# Two helices on holo-[acyl-carrier-protein] synthase: a residue-by-residue guide

## The target and its site

The target is holo-[acyl-carrier-protein] synthase, the enzyme that attaches the phosphopantetheine arm to acyl carrier protein. The binder is a minibinder of 63 residues, with an acidic stretch leading into two helices. Everything below, structures and outcomes alike, is a computed prediction, and none of it has been tested at the bench.

Target sequence: MIVGLGTDIVEIERIEQKVPQAGDHEALAKCRLAKRVLTESEMAIFVASSKPGRYLAKRFAAKEAAAKALGTGIGRGVSFQHIEISNDANGAPQVNFSGGAAERLALLSGVRGHLSIADEKHYATATVILES

Starting binder sequence: QEEDDDDDDDDDEEEERRKILRLMAKQLQFALNVAKKSGDPGDYKFIIKLAPELVRIEYKIFR

Structure prediction before any mutation:
């Protein structure tokens, strides 16, 4: 049973203009937007990425979509840090909830999330579906 | 390019619209696949709500 659904779209250039060049690991680790949006494990991937701006844009869209699916958006006890995007052994994206996001998911009787991320040259979009 | 009366700016905007629509179609297909696997007919009520949200996003971008 679906208990929540959210979608978001982001213009990649809007994110990229705030992100240092690929390979500048010290500057990437200090990126203020990345520190606000990414978890510690995601930050390690971001710093090592060949396309850090696109990585961040996809995570931003995915986390905005996840928060919309929870019914709150980012805020009201749900932060970017409560939502972590990883990949399974086949490379498929997975969404995991902690803190206030996990509390919100439990209020919806949700037990798992489904995540789709898609991008083109200029845009990244994500959809999150919460299932009981 | 052949000699046409078409406006190149309109063609660029139309191509950008096509890219956005393809992204939206991928998200709608994803949601339909989840509802199909769940086997709960009530799940399609959520899918119906997704379509107007995607249209609203497109409208916001292209005003």
């Amino acid at each position: 049973m679906i208990v929540g659904l959210g979608t978001d779209i982001v213009e990649i250039e809007r994110i990229e203009q705030k992100v240092p060049q690929a390979g500048d690991h010290e500057a990437l680790a200090k990126c203020r937007l990345a520190k606000r949006v990414l978890t510690e494990s995601e930050m390690a991937i971001f710093v090592a990425s060949s396309k850090p701006g696109r990585y961040l844009a996809k995570r931003f869209a995915a986390k905005e979509a996840a928060a919309k699916a929870l019914g709150t958006g980012i805020g009201r006890g749900v932060s970017f840090q409560h939502i972590e995007i990883s990949n399974d052994a086949n490379g498929a994206p997975q969404v995991n909830f902690s803190g206030g996001a996990a509390e919100r998911l439990a209020l919806l009787s949700g037990v798992r999330g489904h995540l789709s991320i898609a991008d083109e040259k200029h845009y990244a979009t994500a959809t999150v579906i919460l299932e009981s | 390019q052949e000699e046409d009366d078409d406006d190149d700016d309109d063609d660029d905007e139309e191509e950008e619209r096509r890219k956005i629509l393809r992204l939206m179609a991928k998200q709608l297909q994803f949601a339909l696949n989840v509802a199909k696997k769940s086997g709960d007919p009530g799940d399609y009520k959520f899918i119906i709500k997704l379509a107007p949200e995607l249209v609203r996003i497109e409208y916001k971008i292209f005003r």

The site is mostly the face of a few strands, from L5 to E11 and from H114 to E131 in the target, with the loop E120, K121 and H122 at one edge and M1 and I2 at another. It is chemically mixed. L5, I9 and I129 offer grease, Y123 an aromatic ring, and S116, T125 and T127 small polar groups, while E11, E13, E120 and E131 bring negative charge. Each variant below is made from the incumbent, the best design so far.

## The middle of helix 1 and the start of helix 2

What happens to predicted binding with E to R at position 16 and Q to N at position 27, both on the binder's helix 1, is that it stays essentially put. The model cannot place either the starting design or this variant on the target with confidence, so there are no contacts to read and no reason to offer. The start remains the incumbent.

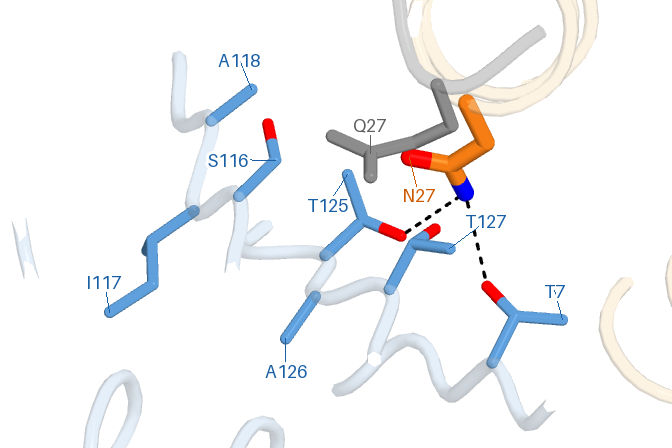
Close-up of Q27N, with the old side chain in gray, the new one in orange and target residues including S116, T125 and T127 in blue. Here and below, any dashes link polar atoms that lie close in one sampled model; the text goes by what most predictions agree on, which may be fewer bonds.

Given E to R at position 16 again, now with F to V at 46 and K to R at 49 on helix 2, the variant is expected to surpass the incumbent in binding the target. It also has a readable pose. The binder's R16 forms a salt bridge with target E11 and a hydrogen bond to Y123, and V46 rests against I2 and L5. R49 has no lasting contact. Opposite charges plausibly help at position 16, but the three mutations arrive together and cannot be credited separately. This variant becomes the incumbent, with Q27 still in place.

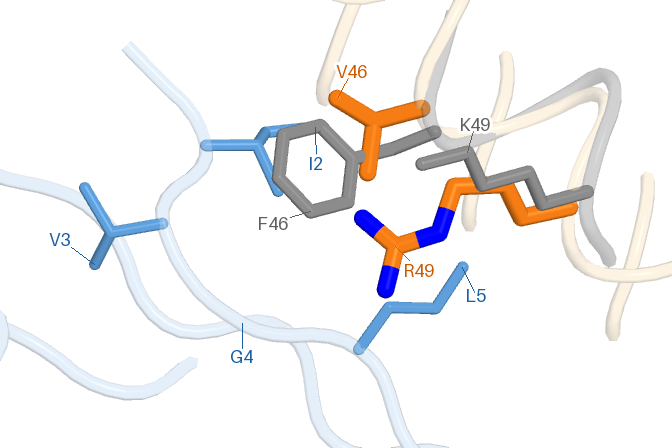
Close-up of F46V and K49R, with target residues I2 and L5 among those drawn.

Introduce I to S at position 20 and L to A at position 23, both on helix 1, and what you get is a predicted decline in binding. In the incumbent, I20 lies against target I9 and Y123, while L23 covers A118, D119, E120, Y123 and T125. The variant has no reliable pose. Both new side chains are smaller, and serine is polar too, so lost greasy surface is a likely reason. The incumbent stays.

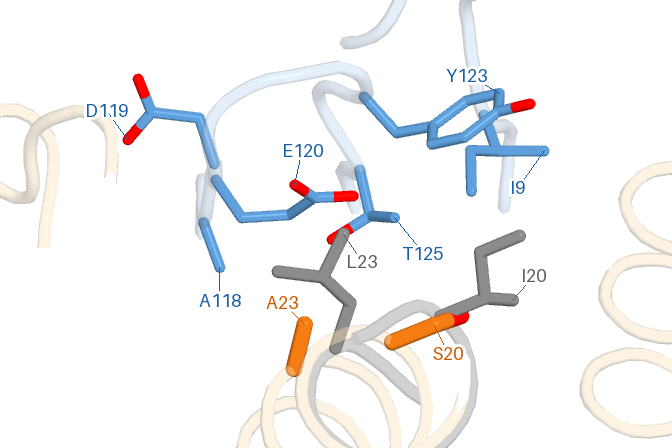
Close-up of I20S and L23A, with target residues I9, Y123 and T125 among those drawn.

What happens to predicted binding with Q to M at position 27 is that it goes down, by a large margin. The incumbent's Q27 side chain hydrogen-bonds to target S116 and T127, including the T127 backbone, and also lies against T125 and A126. With methionine the pose is no longer trustworthy. Methionine is similar in size but cannot replace those hydrogen bonds, which probably explains the loss. This is a single mutation, so the effect belongs to position 27. The incumbent stays.

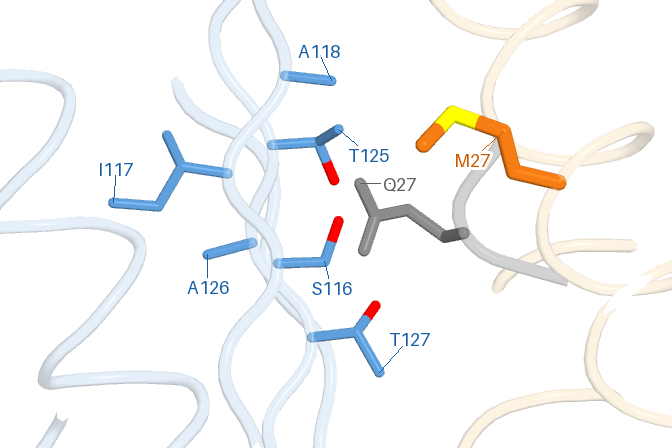
Close-up of Q27M, laid onto the earlier design's pose, with target residues S116, T125 and T127 among those drawn.

## Both helices across the strands

Given R to V at position 16, the variant is expected to roughly equal the incumbent in binding the target. Arginine's salt bridge with target E11 and hydrogen bond to Y123 both disappear, leaving valine with only a faint touch on Y123. The contacts do not explain why so visible a loss costs so little here. The incumbent keeps R16.

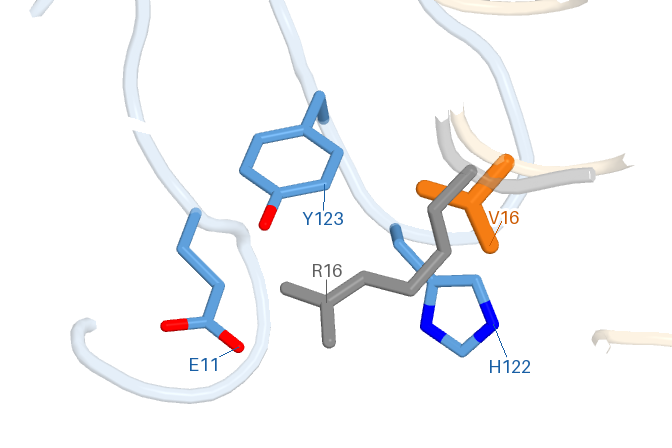
Close-up of R16V, with target residues E11, H122 and Y123.

Introduce Q to T at position 27 together with L to M at position 50, and what you get is a predicted decline in binding. Q27 holds the hydrogen bonds to target S116 and T127 described above, and L50, on helix 2, sits against L5 and T7. Neither replacement has a dependable pose. Threonine is polar but shorter than glutamine, so it may not reach the same partners, though the share owed to L50M is unknown. The incumbent stays.

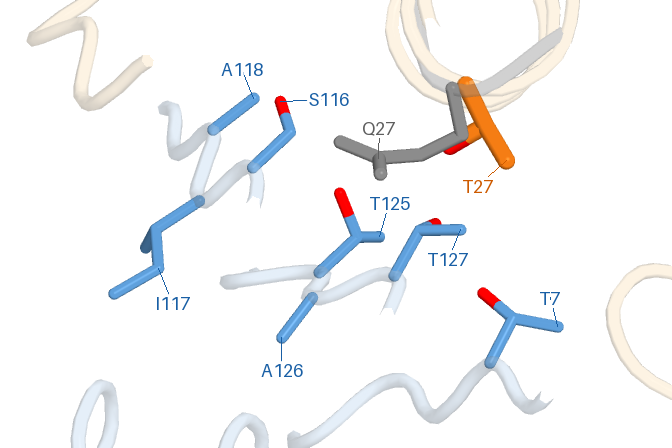
Close-up of Q27T, with target residues S116, T125 and T127 among those drawn.

What happens to predicted binding with R to Y at position 16 and K to Y at position 19 is that it goes down. Before the change, both side chains answer acids on the target: R16 pairs with E11, and K19 with E120. Tyrosine carries no positive charge, so losing both pairings is a plausible cause, but the variant's pose is too uncertain to show what replaces them. The incumbent stays.

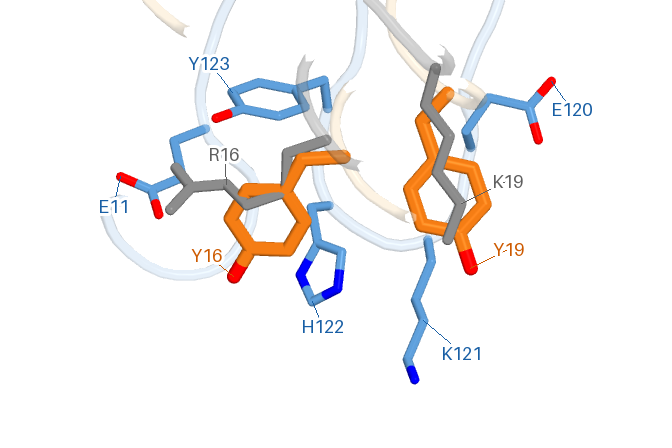
Close-up of K19Y and R16Y, with target residues E11, E120 and Y123 among those drawn.

Given L to V at position 23 and L to M at position 50, the variant is expected to fall short of the incumbent in binding the target. L23 spans target residues A118 to E120, Y123 and T125, while L50 covers L5 and T7. Valine is shorter than leucine and may cover less of that surface. The new pose is not clear enough to confirm this, and the two mutations are not separated. The incumbent stays.

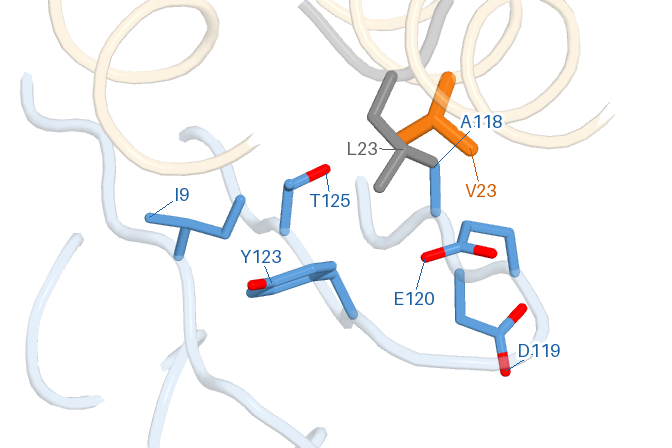
Close-up of L23V, with target residues A118, E120, Y123 and T125 among those drawn.

## The H122 loop and its acidic neighbours

Introduce K to Q at position 19, and what you get is a predicted improvement in binding, and a large one. The lysine's salt bridge with target E120 is gone. In its place the glutamine side chain hydrogen-bonds to the backbone of H122 and lies against both E120 and H122. Nearby, R16 adds a salt bridge with E13 and a hydrogen bond to H122. An uncharged polar side chain appears to suit this loop, perhaps partly by leaving the acids to R16. The Q19 variant becomes the incumbent.

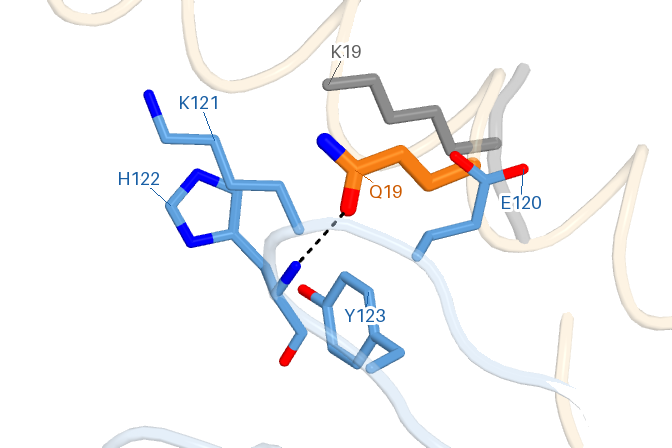
Close-up of K19Q, with target residues E120, K121, H122 and Y123.

What happens to predicted binding with R to N at position 16 is that it goes down. The incumbent's arginine bridges target E11 and E13 and hydrogen-bonds to H122 and Y123, whereas asparagine only rests on Y123. Asparagine is shorter and uncharged, so the lost salt bridges are a likely reason. The earlier valine, tried while K19 was present, cost little, so the value of R16 may depend on its neighbour. The incumbent stays.

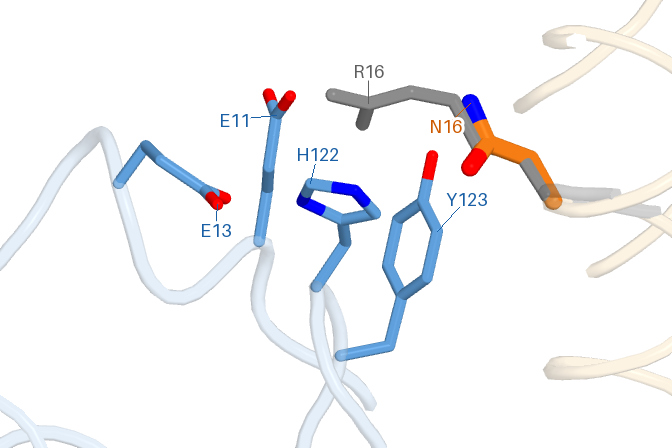
Close-up of R16N, with target residues E11, E13, H122 and Y123.

## Helix 2 by T7, and the E120 edge

Given Q to R at position 29 on helix 1 and E to I at position 53 on helix 2, the variant is expected to surpass the incumbent in binding the target. The contacts do not show why. R29, like Q29, has no lasting contact with the target, I53 touches T7 more lightly than E53 did, and V46 loses its contact with L5. Both mutations are carried into the new incumbent, with the credit unassigned.

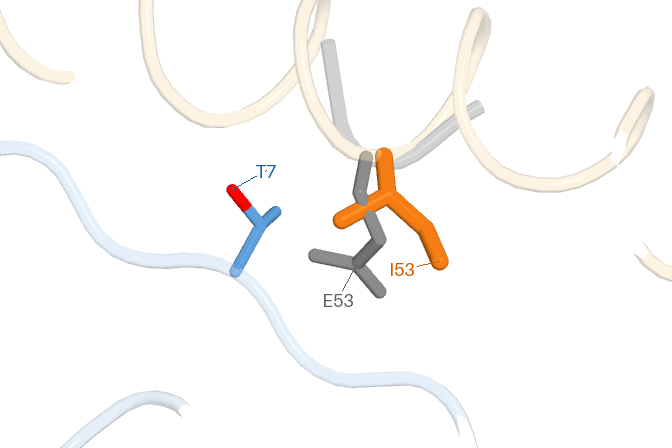
Close-up of E53I, with target residue T7.

Introduce Q to K at position 19 and K to A at position 26, both on helix 1, and what you get is a steep predicted decline in binding. K19 still lies against target E120, but the contacts with H122, including the hydrogen bond to its backbone, are lost. So is the salt bridge between the binder's R22 and E120. K26 only grazed A118, and A26 touches nothing steadily. The loss of Q19's hydrogen bond is a reasonable suspect, though K26A may contribute. The incumbent stays.

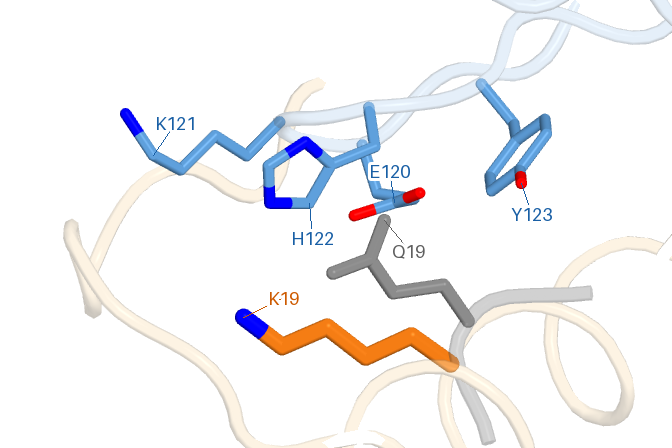
Close-up of Q19K, with target residues E120, K121, H122 and Y123.

What happens to predicted binding with R to T at position 16 and L to E at position 23 is that it goes down, again by a large margin. T16 still leans on target H122 and Y123 but loses the salt bridge with E11. E23 gains hydrogen bonds to T125, yet loses Y123 and now sets a negative charge beside D119 and E120. Repulsion between like charges could outweigh the new bonds, although the two mutations cannot be told apart. The incumbent stays.

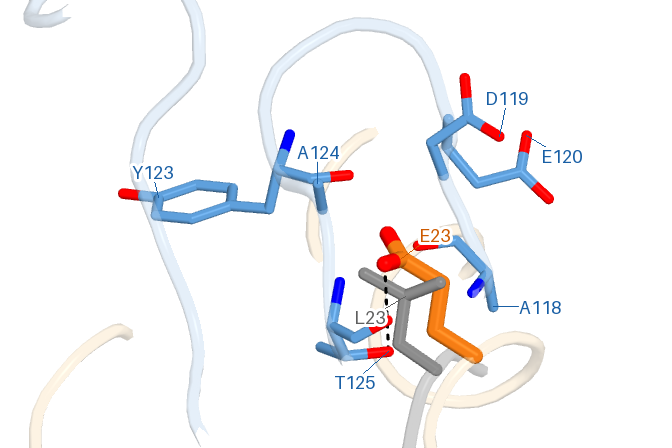
Close-up of L23E, with target residues D119, E120, Y123 and T125 among those drawn.

Given R to G at position 16 and M to Q at position 24, the variant is expected to fall short of the incumbent in binding the target. Glycine has no side chain with which to reach target E11 or H122, and only a slight touch on Y123 survives. Position 24 has no steady contact before or after. The missing charge at 16 is the likelier reason, but this pairing does not prove it. The incumbent stays.

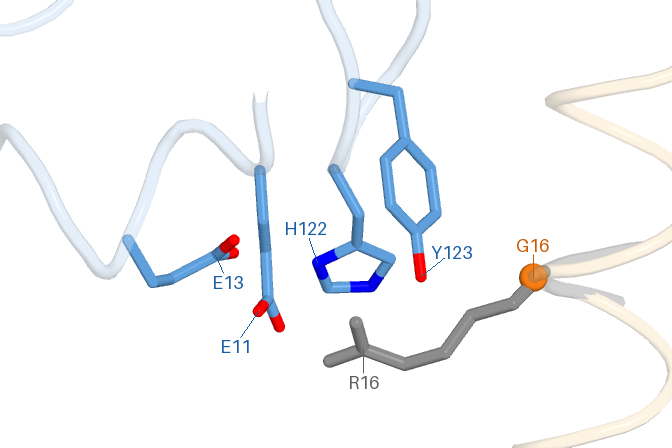
Close-up of R16G, with target residues E11, E13, H122 and Y123.

## The I2 corner and the outer surface

Introduce D to G at position 4, in the binder's leading loop, and I to V at position 47 on helix 2, and what you get is a predicted improvement in binding. Position 4 touches nothing on the target in either version. I47 sits against I2, while V47 only brushes I2, L5 and I129. Elsewhere L50 gains contact with T127. These modest shifts do not clearly account for the result, and neither mutation can claim it. Both enter the new incumbent.

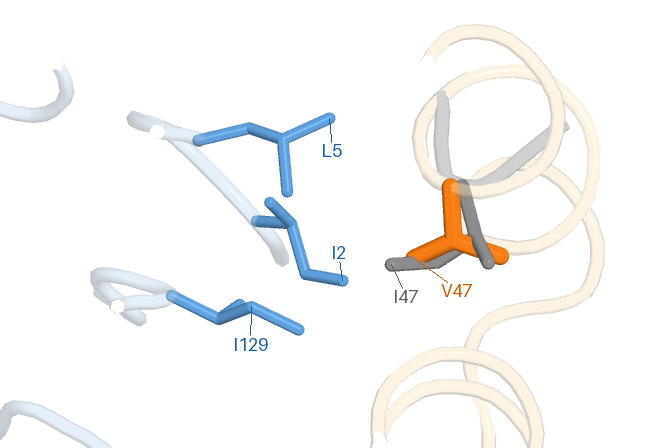
Close-up of I47V, with target residues I2, L5 and I129.

What happens to predicted binding with K to A at position 37, near the end of helix 1, is that it stays about where it was. Neither side chain has a steady contact with the target, which fits a position outside the interface. The incumbent keeps K37.

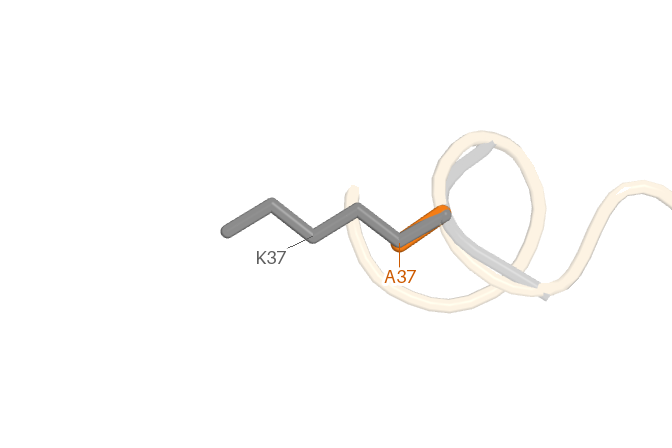
Close-up of K37A, where no target residue lies close enough to be drawn.

## The I9 and Y123 patch

Given Q to K at position 19, I to V at position 20 and M to F at position 24, the variant is expected to roughly equal the incumbent in binding the target. K19 gives up H122, V20 keeps Y123 but loses I9, and R16 loses its polar contacts with E11, H122 and Y123. Against that, F24 now lies on I9, where M24 merely grazed it. That added aromatic contact may offset some of the losses, but the balance is a guess. The incumbent stays.

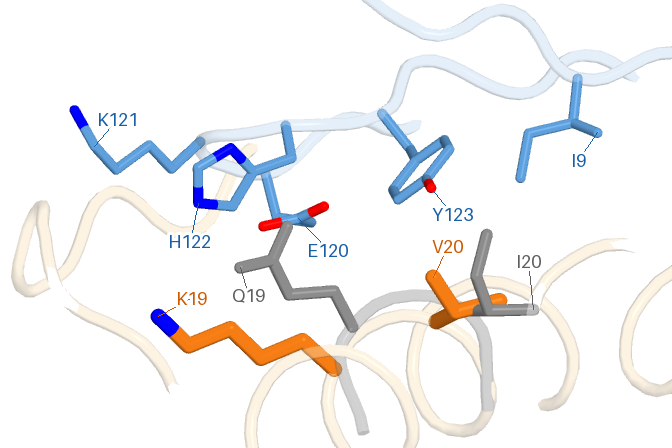
Close-up of Q19K and I20V, with target residues I9, E120, H122 and Y123 among those drawn.

Introduce I to V at position 57 on helix 2, and what you get is a predicted decline in binding. I57 covers target T7 and I9, while V57 reaches only I9. Contacts from Q19 to Y123 and from L50 to T127 also vanish. Valine is smaller, so reduced greasy coverage is a sensible explanation for this single mutation. The incumbent stays.

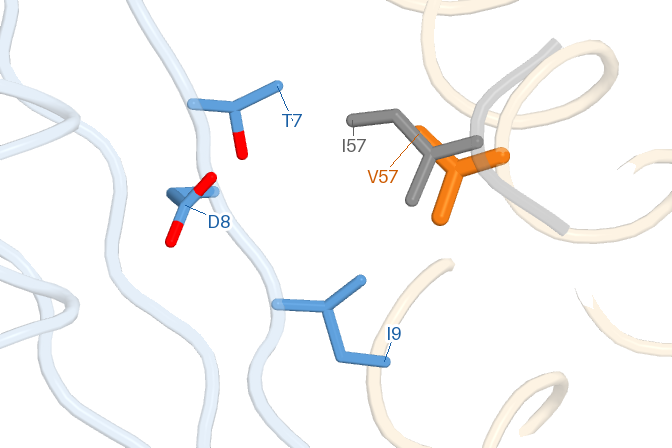
Close-up of I57V, with target residues T7, D8 and I9.

What happens to predicted binding with I to V at position 20 and Y to R at position 59 is that it goes up. V20 stays against target Y123 but gives up I9, and position 59 on helix 2 has no steady contact in either form. R16 and Q19 also lose some contact with Y123. The contacts therefore do not explain the gain, and it remains shared between the two mutations. This variant becomes the incumbent.

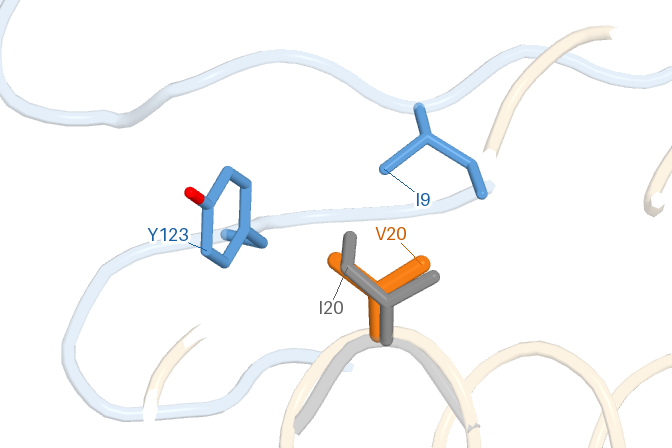
Close-up of I20V, with target residues I9 and Y123.

That variant is the overall best, predicted to bind far better than the starting design, and its pose is a confident one.

Final binder sequence: QEEGDDDDDDDDEEERRRQVLRLMAKQLRFALNVAKKSGDPGDYKVVIRLAPILVRIERKIFR

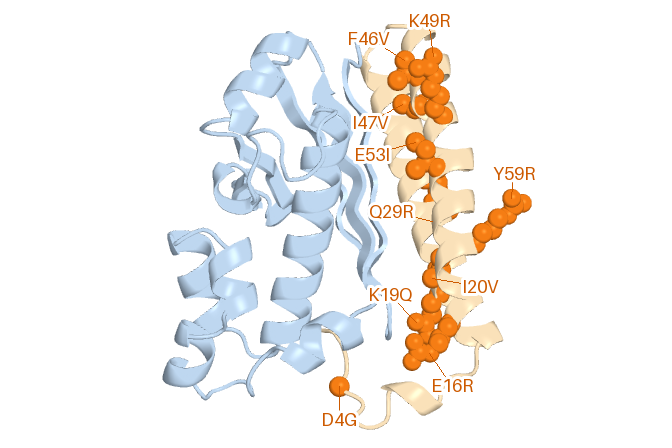
The whole final complex, with the target in pale blue, the binder in pale orange and the side chains that differ from the start as orange spheres.

## What this target wants from a binder

On helix 1, the predictions favor a division of labour. Position 16 faces target E11 and E13 and suits arginine. Asparagine alone is predicted to be worse, as are the pairs containing tyrosine, threonine or glycine. Valine matched arginine only while lysine stood at 19. Position 19, beside H122, favors glutamine, although lysine there was harmless in one combination and costly in another. Position 27 wants glutamine for its hydrogen bonds to S116 and T127: methionine alone is predicted to do much worse, and threonine did worse alongside a second mutation.

Between these polar points, the site asks for grease of the right size. Leucine at 23 is in every incumbent, and alanine, valine and glutamate all appear in weaker variants, though never alone. Position 20 accepts valine against Y123, while serine appears only in a losing pair. On helix 2, isoleucine at 57 is favored over valine for covering T7 and I9. Leucine at 50 is a sensible choice over L5, T7 and T127, but methionine was tried only in company. Valine is acceptable at 46 and 47 by I2.

The things to avoid follow from this: trimming the greasy contacts at 23 and 57, giving up the hydrogen bonds at 27, and placing new negative charge near D119 and E120. The gains that came with changes at 4, 29, 53 and 59 are worth keeping, but the contacts do not say why they help, so they make poor general rules.